# Tuning a minibinder against DNA polymerase III subunit chi

The target was DNA polymerase III subunit chi from Methylophilaceae.

Target sequence: MTRIEFFFNVSDKLQHALQLSAKALGKRRKLLIYAQSAAEAQRFQHLLWTQDAVSFHANCSSDDALAAETPLVVMWQEGALPHDDILVNLQAEQPLWFSRFTRLIEIVGVDEADKAAARQRYRFYRDRGYEIRSFDANGGALV

Starting minibinder sequence: QLSDEEIVEKLKKKEKSMLSEVYRKYGGNQNSSEFKLYKKLAIRNAKEIKKLIKYYEEQIKKQ

The two are predicted to dock like this:
Amino acid sequence: MTRIEFFFNVSDKLQHALQLSAKALGKRRKLLIYAQSAAEAQRFQHLLWTQDAVSFHANCSSDDALAAETPLVVMWQEGALPHDDILVNLQAEQPLWFSRFTRLIEIVGVDEADKAAARQRYRFYRDRGYEIRSFDANGGALV
Amino acid sequence: QLSDEEIVEKLKKKEKSMLSEVYRKYGGNQNSSEFKLYKKLAIRNAKEIKKLIKYYEEQIKKQ
Repeated sequence: MTRIEFFFNVSDKLQHALQLSAKALGKRRKLLIYAQSAAEAQRFQHLLWTQDAVSFHANCSSDDALAAETPLVVMWQEGALPHDDILVNLQAEQPLWFSRFTRLIEIVGVDEADKAAARQRYRFYRDRGYEIRSFDANGGALV
Repeated sequence: QLSDEEIVEKLKKKEKSMLSEVYRKYGGNQNSSEFKLYKKLAIRNAKEIKKLIKYYEEQIKKQ
């Protein structure tokens, strides 16, 4: 059953997603980043290329022929899922296929519209009996 | 925030270094699936980085 983690009080979601990616790749895990749009997916890839001059985090888009083999994949529209390890959701709504993954990571920003959308996703998962762990992005577990 | 010129400098550095990092980390066994995959991805990412460099260089010229 998918384990769900919420990171709250995140001031920069893409930077937080980059930090999660570096940690997961260092542990030889696979990530799918589900971006809100093609533009957001491109910004995430651009950050990967500019943030650390000496590290290469091998990545591709979800429509690439190498997606199933690639440890870090960026997706912005529904399609074939490259793997089933870790999903990072950047969308406002829960992805209906999230249960295909061992772990789902939700990121909650600081603005009220984002918090309101995240409360709806949290209730959706809680009402369906999923185990949820919550973290403060700056201070560790909340519960 | 990075200027367009700073972005181009970082992208050129990343483009130049990706393949050498793949050889440094995985080149001990060039028959491995991991080496072959990362080499392909470094080449593909470098191609996309080149397109992005051209885009920012054009934006700098328009200023």

All structures here were computed, and every effect on binding is a prediction drawn from them rather than a measurement.

## The two helices and their flanking contacts

The first candidate combined E21A and E48R. Binder Glu21, on helix 1, lay against target Ser55 and Phe56 and hydrogen-bonded to the Phe56 backbone, while Glu48, on helix 2, rested on target Trp49. Once these swaps were made, the binder was predicted to grip more loosely than the starting design, which remained the parent for further swaps. Arg48 kept the Trp49 contact and added a hydrogen bond to target Gln45, but Ala21 made no lasting contact. The lost backbone bond may have outweighed the gain.

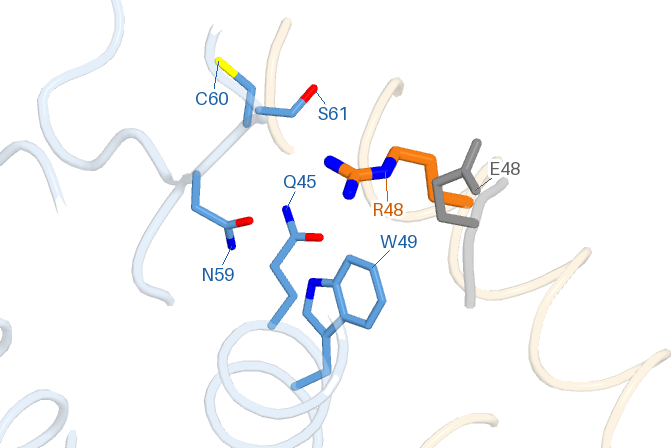
E48R near target Gln45 and Trp49, with the old side chain in gray, the new one in orange and target residues in blue. Only one of the repeated predictions is pictured each time, with dashes for its possible hydrogen bonds; some don't hold up in repeat predictions, and the text doesn't count them.

The swap L41Y changed a helix 2 leucine that sat among target Ala58, Leu66 and Thr70. Following it, the binder was expected to bind less tightly. The candidate could not be placed reliably on the target, so its contacts were unknown, but a rigid tyrosine ring may have been too bulky for the space.

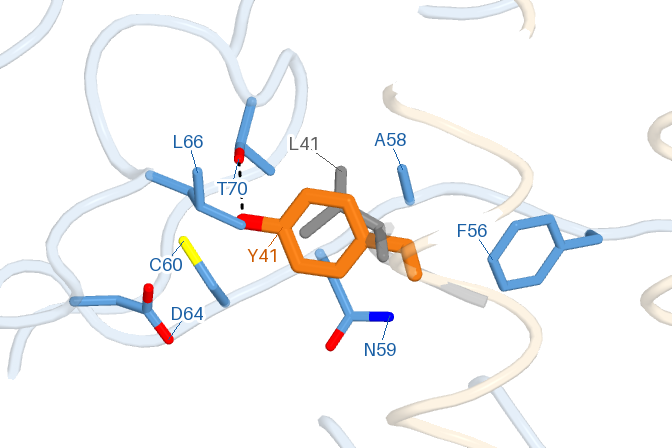
L41Y among target Phe56, Ala58, Leu66 and Thr70.

Next came E34D with L37Y. Binder Glu34 formed a salt bridge with target Arg28, and Leu37 touched target Leu66 and Glu69. In the prediction, this pair seemed to hurt binding badly, and no dependable arrangement of the complex emerged. The shorter aspartate might have fallen short of Arg28, or the tyrosine might have crowded its neighbors.

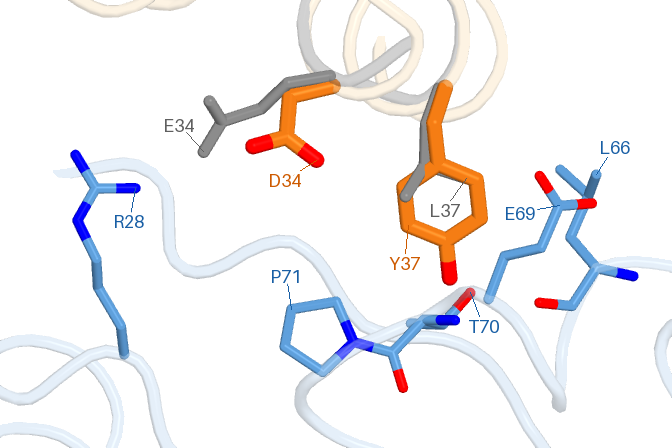
L37Y and E34D, with the variant laid onto the parent's pose, near target Arg28, Leu66 and Glu69.

K10G removed a helix 1 side chain that leaned on target Thr50. Computationally, this candidate bound unfavorably compared with the parent. Gly10 had no stable contact, binder Lys14 lost its hydrogen bond to the backbone of target Asp52, and binder Glu21 came away from target Ser55. Glycine offers little packing surface and tends to destabilize helices, which could explain why the effects spread.

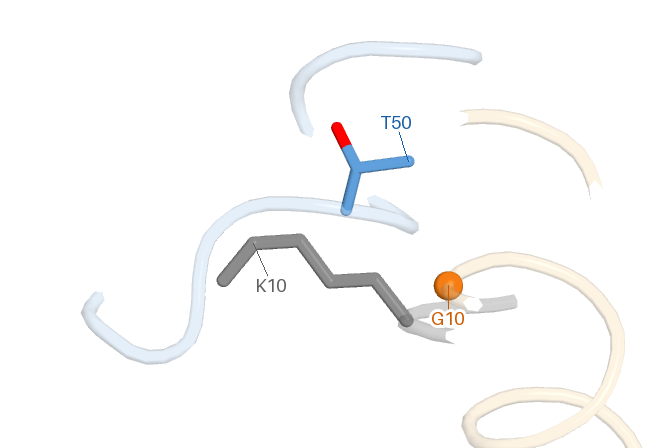
K10G beside target Thr50.

Another candidate replaced the same lysine through K10L and added L37I at the leucine touching target Leu66 and Glu69. Its predicted binding was essentially unchanged, and the parent was retained. Leu10 still met target Thr50, while Ile37 kept only Glu69, and binder Glu21 again lost its contact with target Ser55. Position 10 apparently needed a side chain that could pack and support a helix more than it needed a charge.

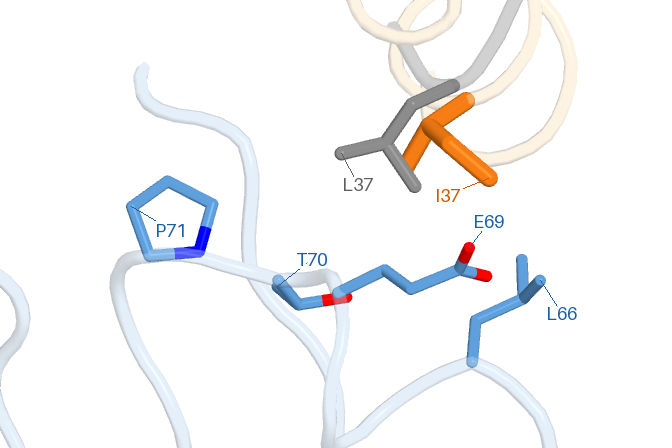
L37I near target Leu66 and Glu69.

## Around target Trp49 and Phe56

N45Q lengthened a helix 2 side chain by one methylene group. Binder Asn45 lay against target Trp49 and Phe56 and hydrogen-bonded to Trp49 and to target Asn59, including its backbone. Once this swap was made, the binder was predicted to grip far more tightly, and the candidate became the parent.

Binder Gln45 kept the same partners. Elsewhere, binder Leu11 gained contact with target Trp49 and binder Tyr38 with target Phe56, while binder Leu41 and Arg44 parted from target Thr70 and Leu66, respectively. These shifts did not clearly explain so large a gain. Perhaps the longer side chain made the same bonds with less strain, letting the helices settle against the aromatic rings.

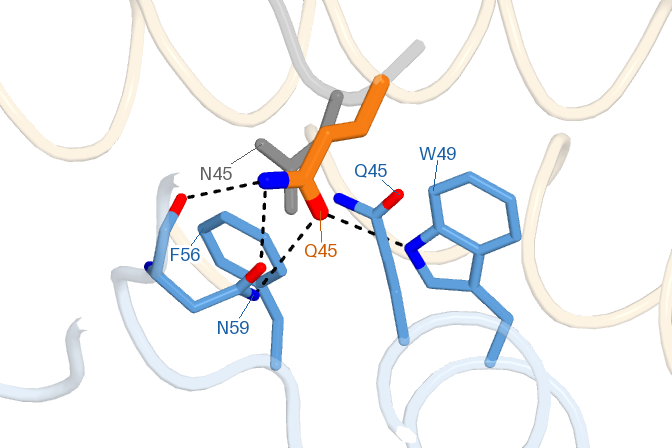
The binder's N45Q swap beside target Trp49, Phe56 and Asn59.

Y38F and L41F were then made together. In the new parent, binder Tyr38 and Leu41 both touched target Phe56 and Ala58, and Leu41 also reached target Leu66. Following these swaps, the binder was expected to bind much less tightly, and its position on the target was uncertain. An oversized ring at position 41 would agree with L41Y, although removing the Tyr38 hydroxyl could also have mattered.

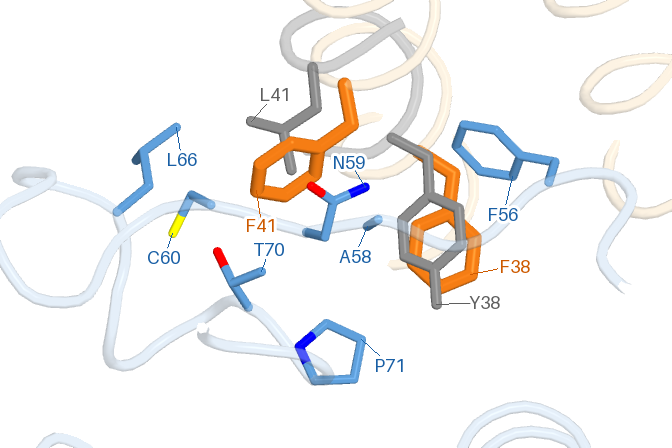
L41F and Y38F near target Phe56, Ala58 and Leu66.

V22S and A42V altered binder Val22 and Ala42, which approached target Phe56 from different helices. The pair seemed to hurt modeled binding severely, leaving no trustworthy structure of the complex. Serine would make the ring's surroundings more polar, and a branched valine could intrude where alanine had left room. Either might also have disturbed the fit between the helices.

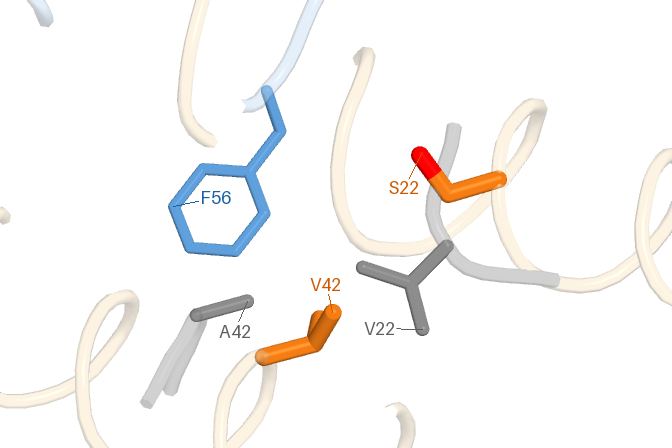
A42V and V22S around target Phe56.

The next candidate carried K40A and L52M. Binder Lys40 rested on target Leu66, and Leu52 on target His46 and Trp49. Computationally, it bound less favorably than the parent. Ala40 only grazed Leu66, and Met52 only brushed target Gln42 and Trp49. Binder Ile7 and Tyr56 picked up His46 and binder Leu41 regained target Thr70, but binder Tyr38 lost target Phe56. The new contacts apparently did not repay the thinner packing.

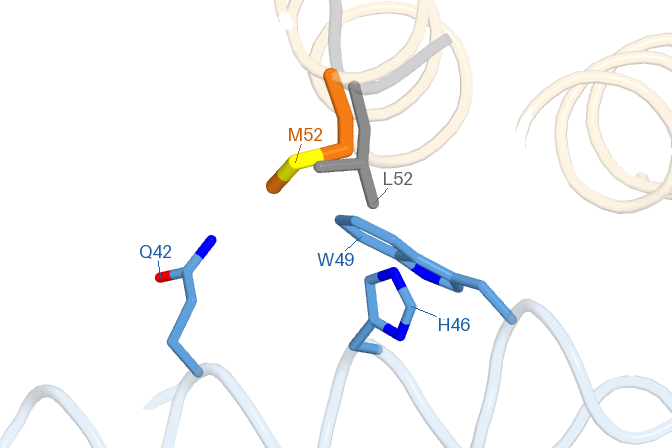
L52M near target Gln42, His46 and Trp49.

## The edge at target Ser55

K25N shortened a helix 1 lysine that hydrogen-bonded to target Ser55. In terms of predicted binding, the variant was about unchanged, and the swap was not kept. Asn25 scarcely reached the serine, suggesting that the bond had been worth little, as is common where water can supply a substitute.

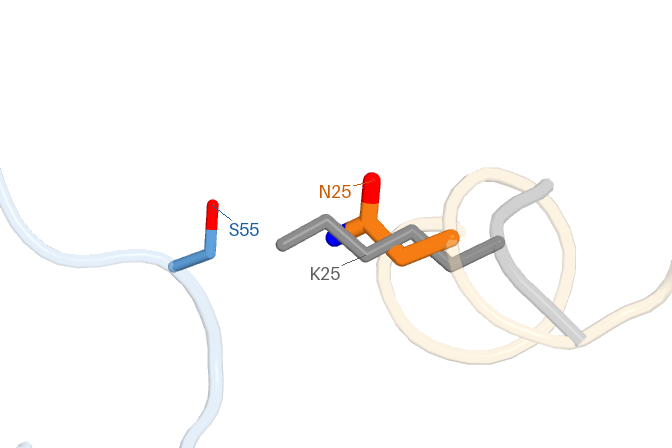
K25N beside target Ser55.

K25Y put an aromatic ring in place of that same hydrogen-bonding lysine. With this swap made, the binder was predicted to grip about as tightly as the parent, which stayed in place. Tyr25 lay against target Ser55, and binder Tyr38 gained contact with target Pro71. Three quite different side chains had fared alike, so position 25 probably contributed little.

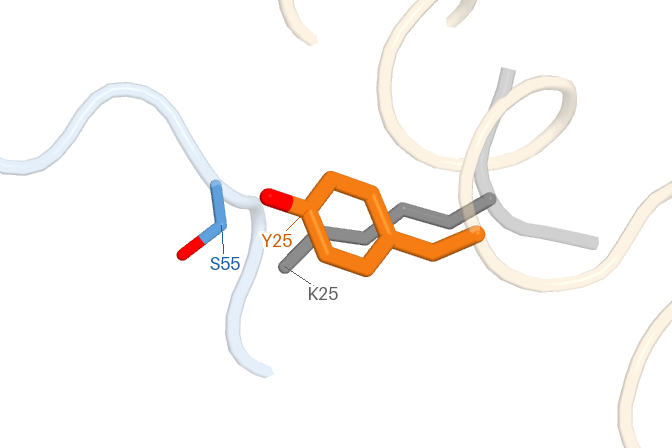
K25Y beside target Ser55.

## The target's Ala53 loop and Asp64 flank

K14R was paired with L41F. Binder Lys14 lay along target Trp49 and, in this parent, hydrogen-bonded to the backbone of target Val54, while binder Leu41 touched target Phe56, Ala58 and Leu66. Following the swaps, much weaker binding was predicted, with no reliable placement of the binder. Every candidate with a ring at position 41 had behaved poorly, pointing to crowding there, though the arginine's own effect could not be separated.

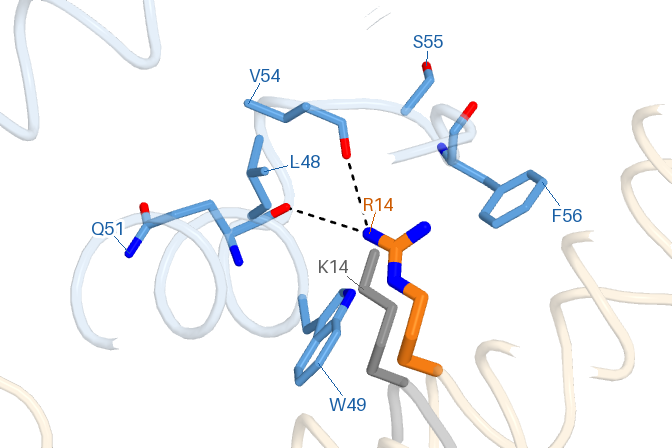
K14R near target Trp49, Val54 and Ser55.

L11I and R44L changed a binder leucine that touched target Trp49 and Thr50 and a binder arginine that formed a salt bridge with target Asp64. Together they seemed to do great harm to computed binding. Ile11 barely reached its former partners, and Leu44 traded the salt bridge for a glancing contact with target Leu66, although binder Leu41 regained target Thr70. Both the lost charge pair and isoleucine's branching near the backbone were plausible causes.

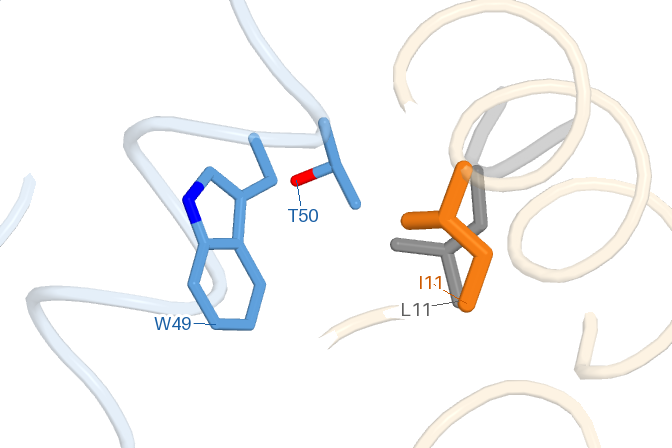
L11I beside target Trp49 and Thr50.

L37K and Y38W altered neighbors on helix 2, where Leu37 met target Leu66 and Glu69 and Tyr38 met target Phe56 and Ala58. Computationally, the candidate bound very unfavorably compared with the parent. Lys37 hardly engaged Glu69, and Trp38 kept Phe56 but exchanged Ala58 for target Pro71. Among other shifts, binder Lys40 formed a salt bridge with Glu69, and binder Gln45 lost its packing against target Trp49. The larger ring or the missing leucine may have displaced the helix.

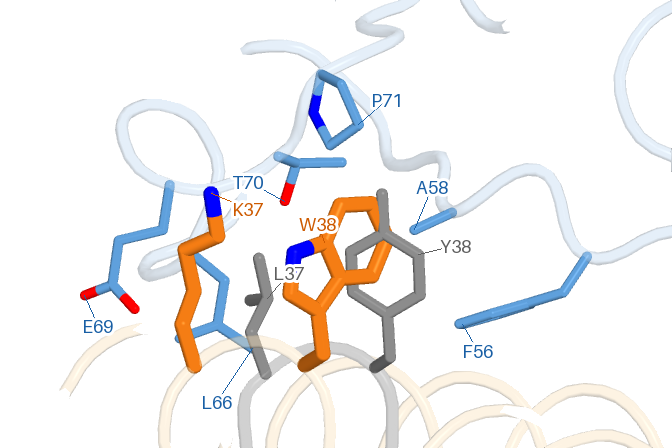
Y38W and L37K near target Phe56, Glu69 and Pro71.

K14Q and E21D shortened two helix 1 side chains. Binder Lys14 touched target Trp49 and bonded to the backbone of target Val54, while binder Glu21 bonded to that of target Phe56. Predicted binding was improved, and both swaps passed into the new parent.

Gln14 lay against target Trp49 and Ala53 and hydrogen-bonded to the backbone of target Ser55. Asp21 preserved the Phe56 bond and also touched Ser55. Binder Lys13 now reached target Ala53 and Val54, and binder Ser17 bonded to the Ala53 backbone, although binder Tyr38 lost Phe56. The shorter polar side chains may jointly have let the helix lie closer to this loop.

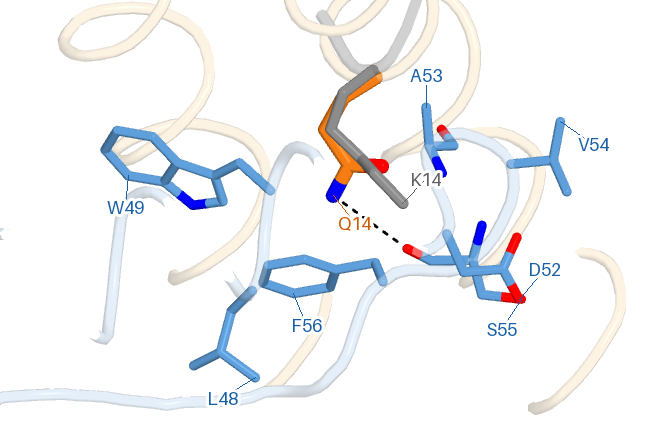
K14Q near target Trp49, Ala53 and Ser55.

K13R and L41I followed. Binder Lys13 rested on target Ala53 and Val54, and Leu41 on target Phe56, Ala58 and Leu66. Once both swaps were made, the modeled grip was far looser than the parent's. Ile41 kept the leucine's partners and added target Thr70, but Arg13 merely skimmed Val54, and binder Gln14 and Asp21 lost their bonds to the backbone of target Ser55 and Phe56. Either swap could have eased helix 1 away from the loop.

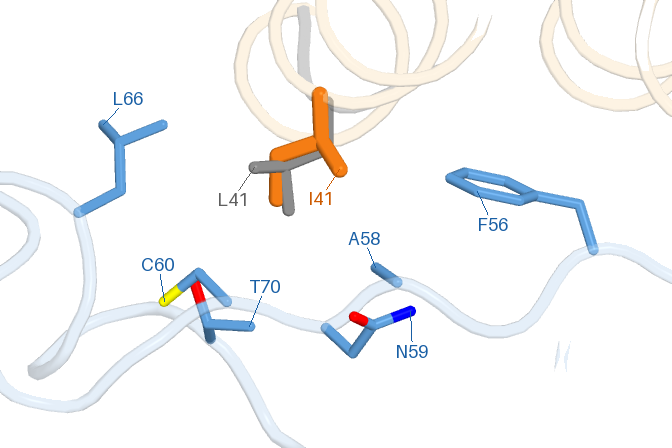
L41I among target Phe56, Ala58, Leu66 and Thr70.

K13L replaced the same lysine over target Ala53 and Val54, this time alongside Y26L, at a binder tyrosine that only brushed target Arg28. Following these swaps, the binder was expected to bind more tightly, and it became the parent. Leu13 kept both loop contacts, Leu26 had no persistent partner, and binder Ser17 lost its bond to the Ala53 backbone. The contacts alone did not explain the gain. Leucine may have suited the nonpolar pair better than lysine or arginine, but Y26L could also have contributed.

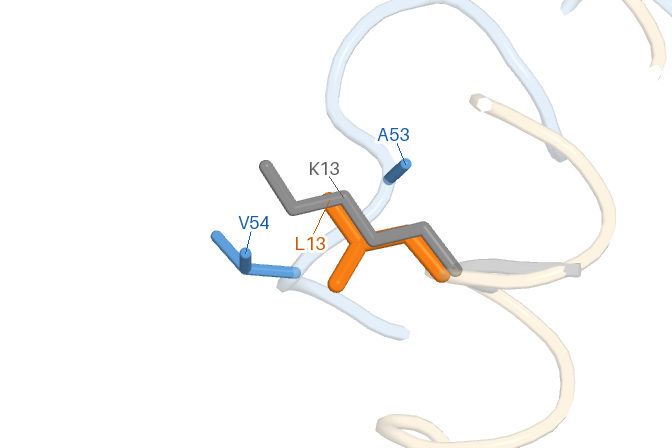
K13L beside target Ala53 and Val54.

D21F and R44Y exchanged two charged binder residues for aromatic ones. Asp21 touched target Ser55 and bonded to the backbone of target Phe56, and Arg44 paired with target Asp64. The swaps seemed to hurt predicted binding greatly. Phe21 lay against Ser55 and Phe56 without the hydrogen bond, while Tyr44 hydrogen-bonded to Asp64 and touched target Leu66. Binder Lys40 gained a salt bridge to target Glu69, but binder Leu37 lost Leu66 and Leu41 lost Phe56. Aromatic surface was apparently a poor substitute for the original polar interactions.

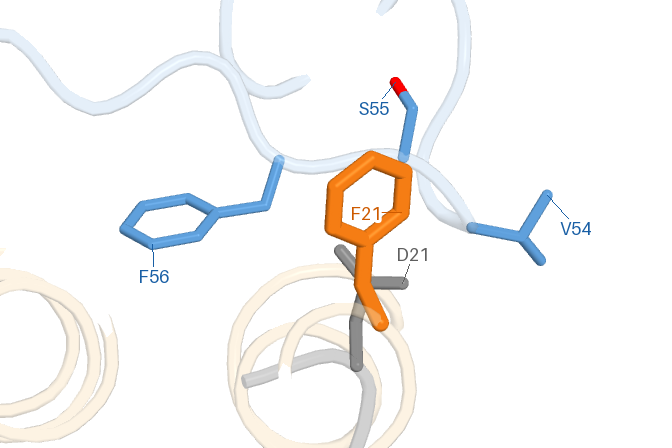
D21F near target Val54, Ser55 and Phe56.

## The interface as a whole

The best design carried K13L, K14Q, E21D, Y26L and N45Q. It was predicted to bind far better than the starting design, and its interface was modeled with confidence.

Final sequence: QLSDEEIVEKLKLQEKSMLSDVYRKLGGNQNSSEFKLYKKLAIRQAKEIKKLIKYYEEQIKKQ

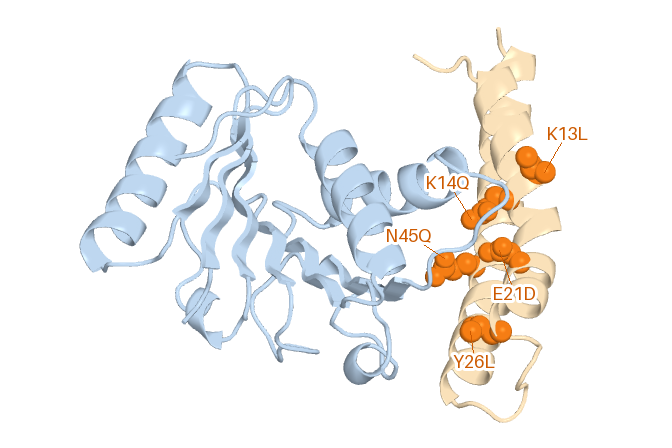
The final complex, with the target in pale blue, the binder in pale orange and side chains that differ from the start as orange spheres.

The predictions favored a binder built around target Trp49 and Phe56. Glutamine at binder position 45, touching both rings and bonding to Trp49 and target Asn59, gave the only gain traceable to a single swap. Binder Leu11, Met18, Ala42, Ile49 and Leu52 supplied the surrounding nonpolar surface, which Leu37 and Leu41 extended toward target Leu66.

Along the target's Ala53 loop, the favored binder had leucine at 13, glutamine at 14 and a short carboxylate at 21, the latter two bonding to the target backbone. It also retained salt bridges from Glu34 and Arg44 to target Arg28 and Asp64. Binder position 25 tolerated varied side chains, and position 10 accepted lysine or leucine.

The predictions disfavored glycine at binder position 10 and aromatic rings at 41. Paired swaps suggested, less directly, avoiding extra bulk at 38 and 42, thinner packing against target Trp49 and Leu66, and nonpolar or aromatic replacements for the charged residues at binder positions 21 and 44.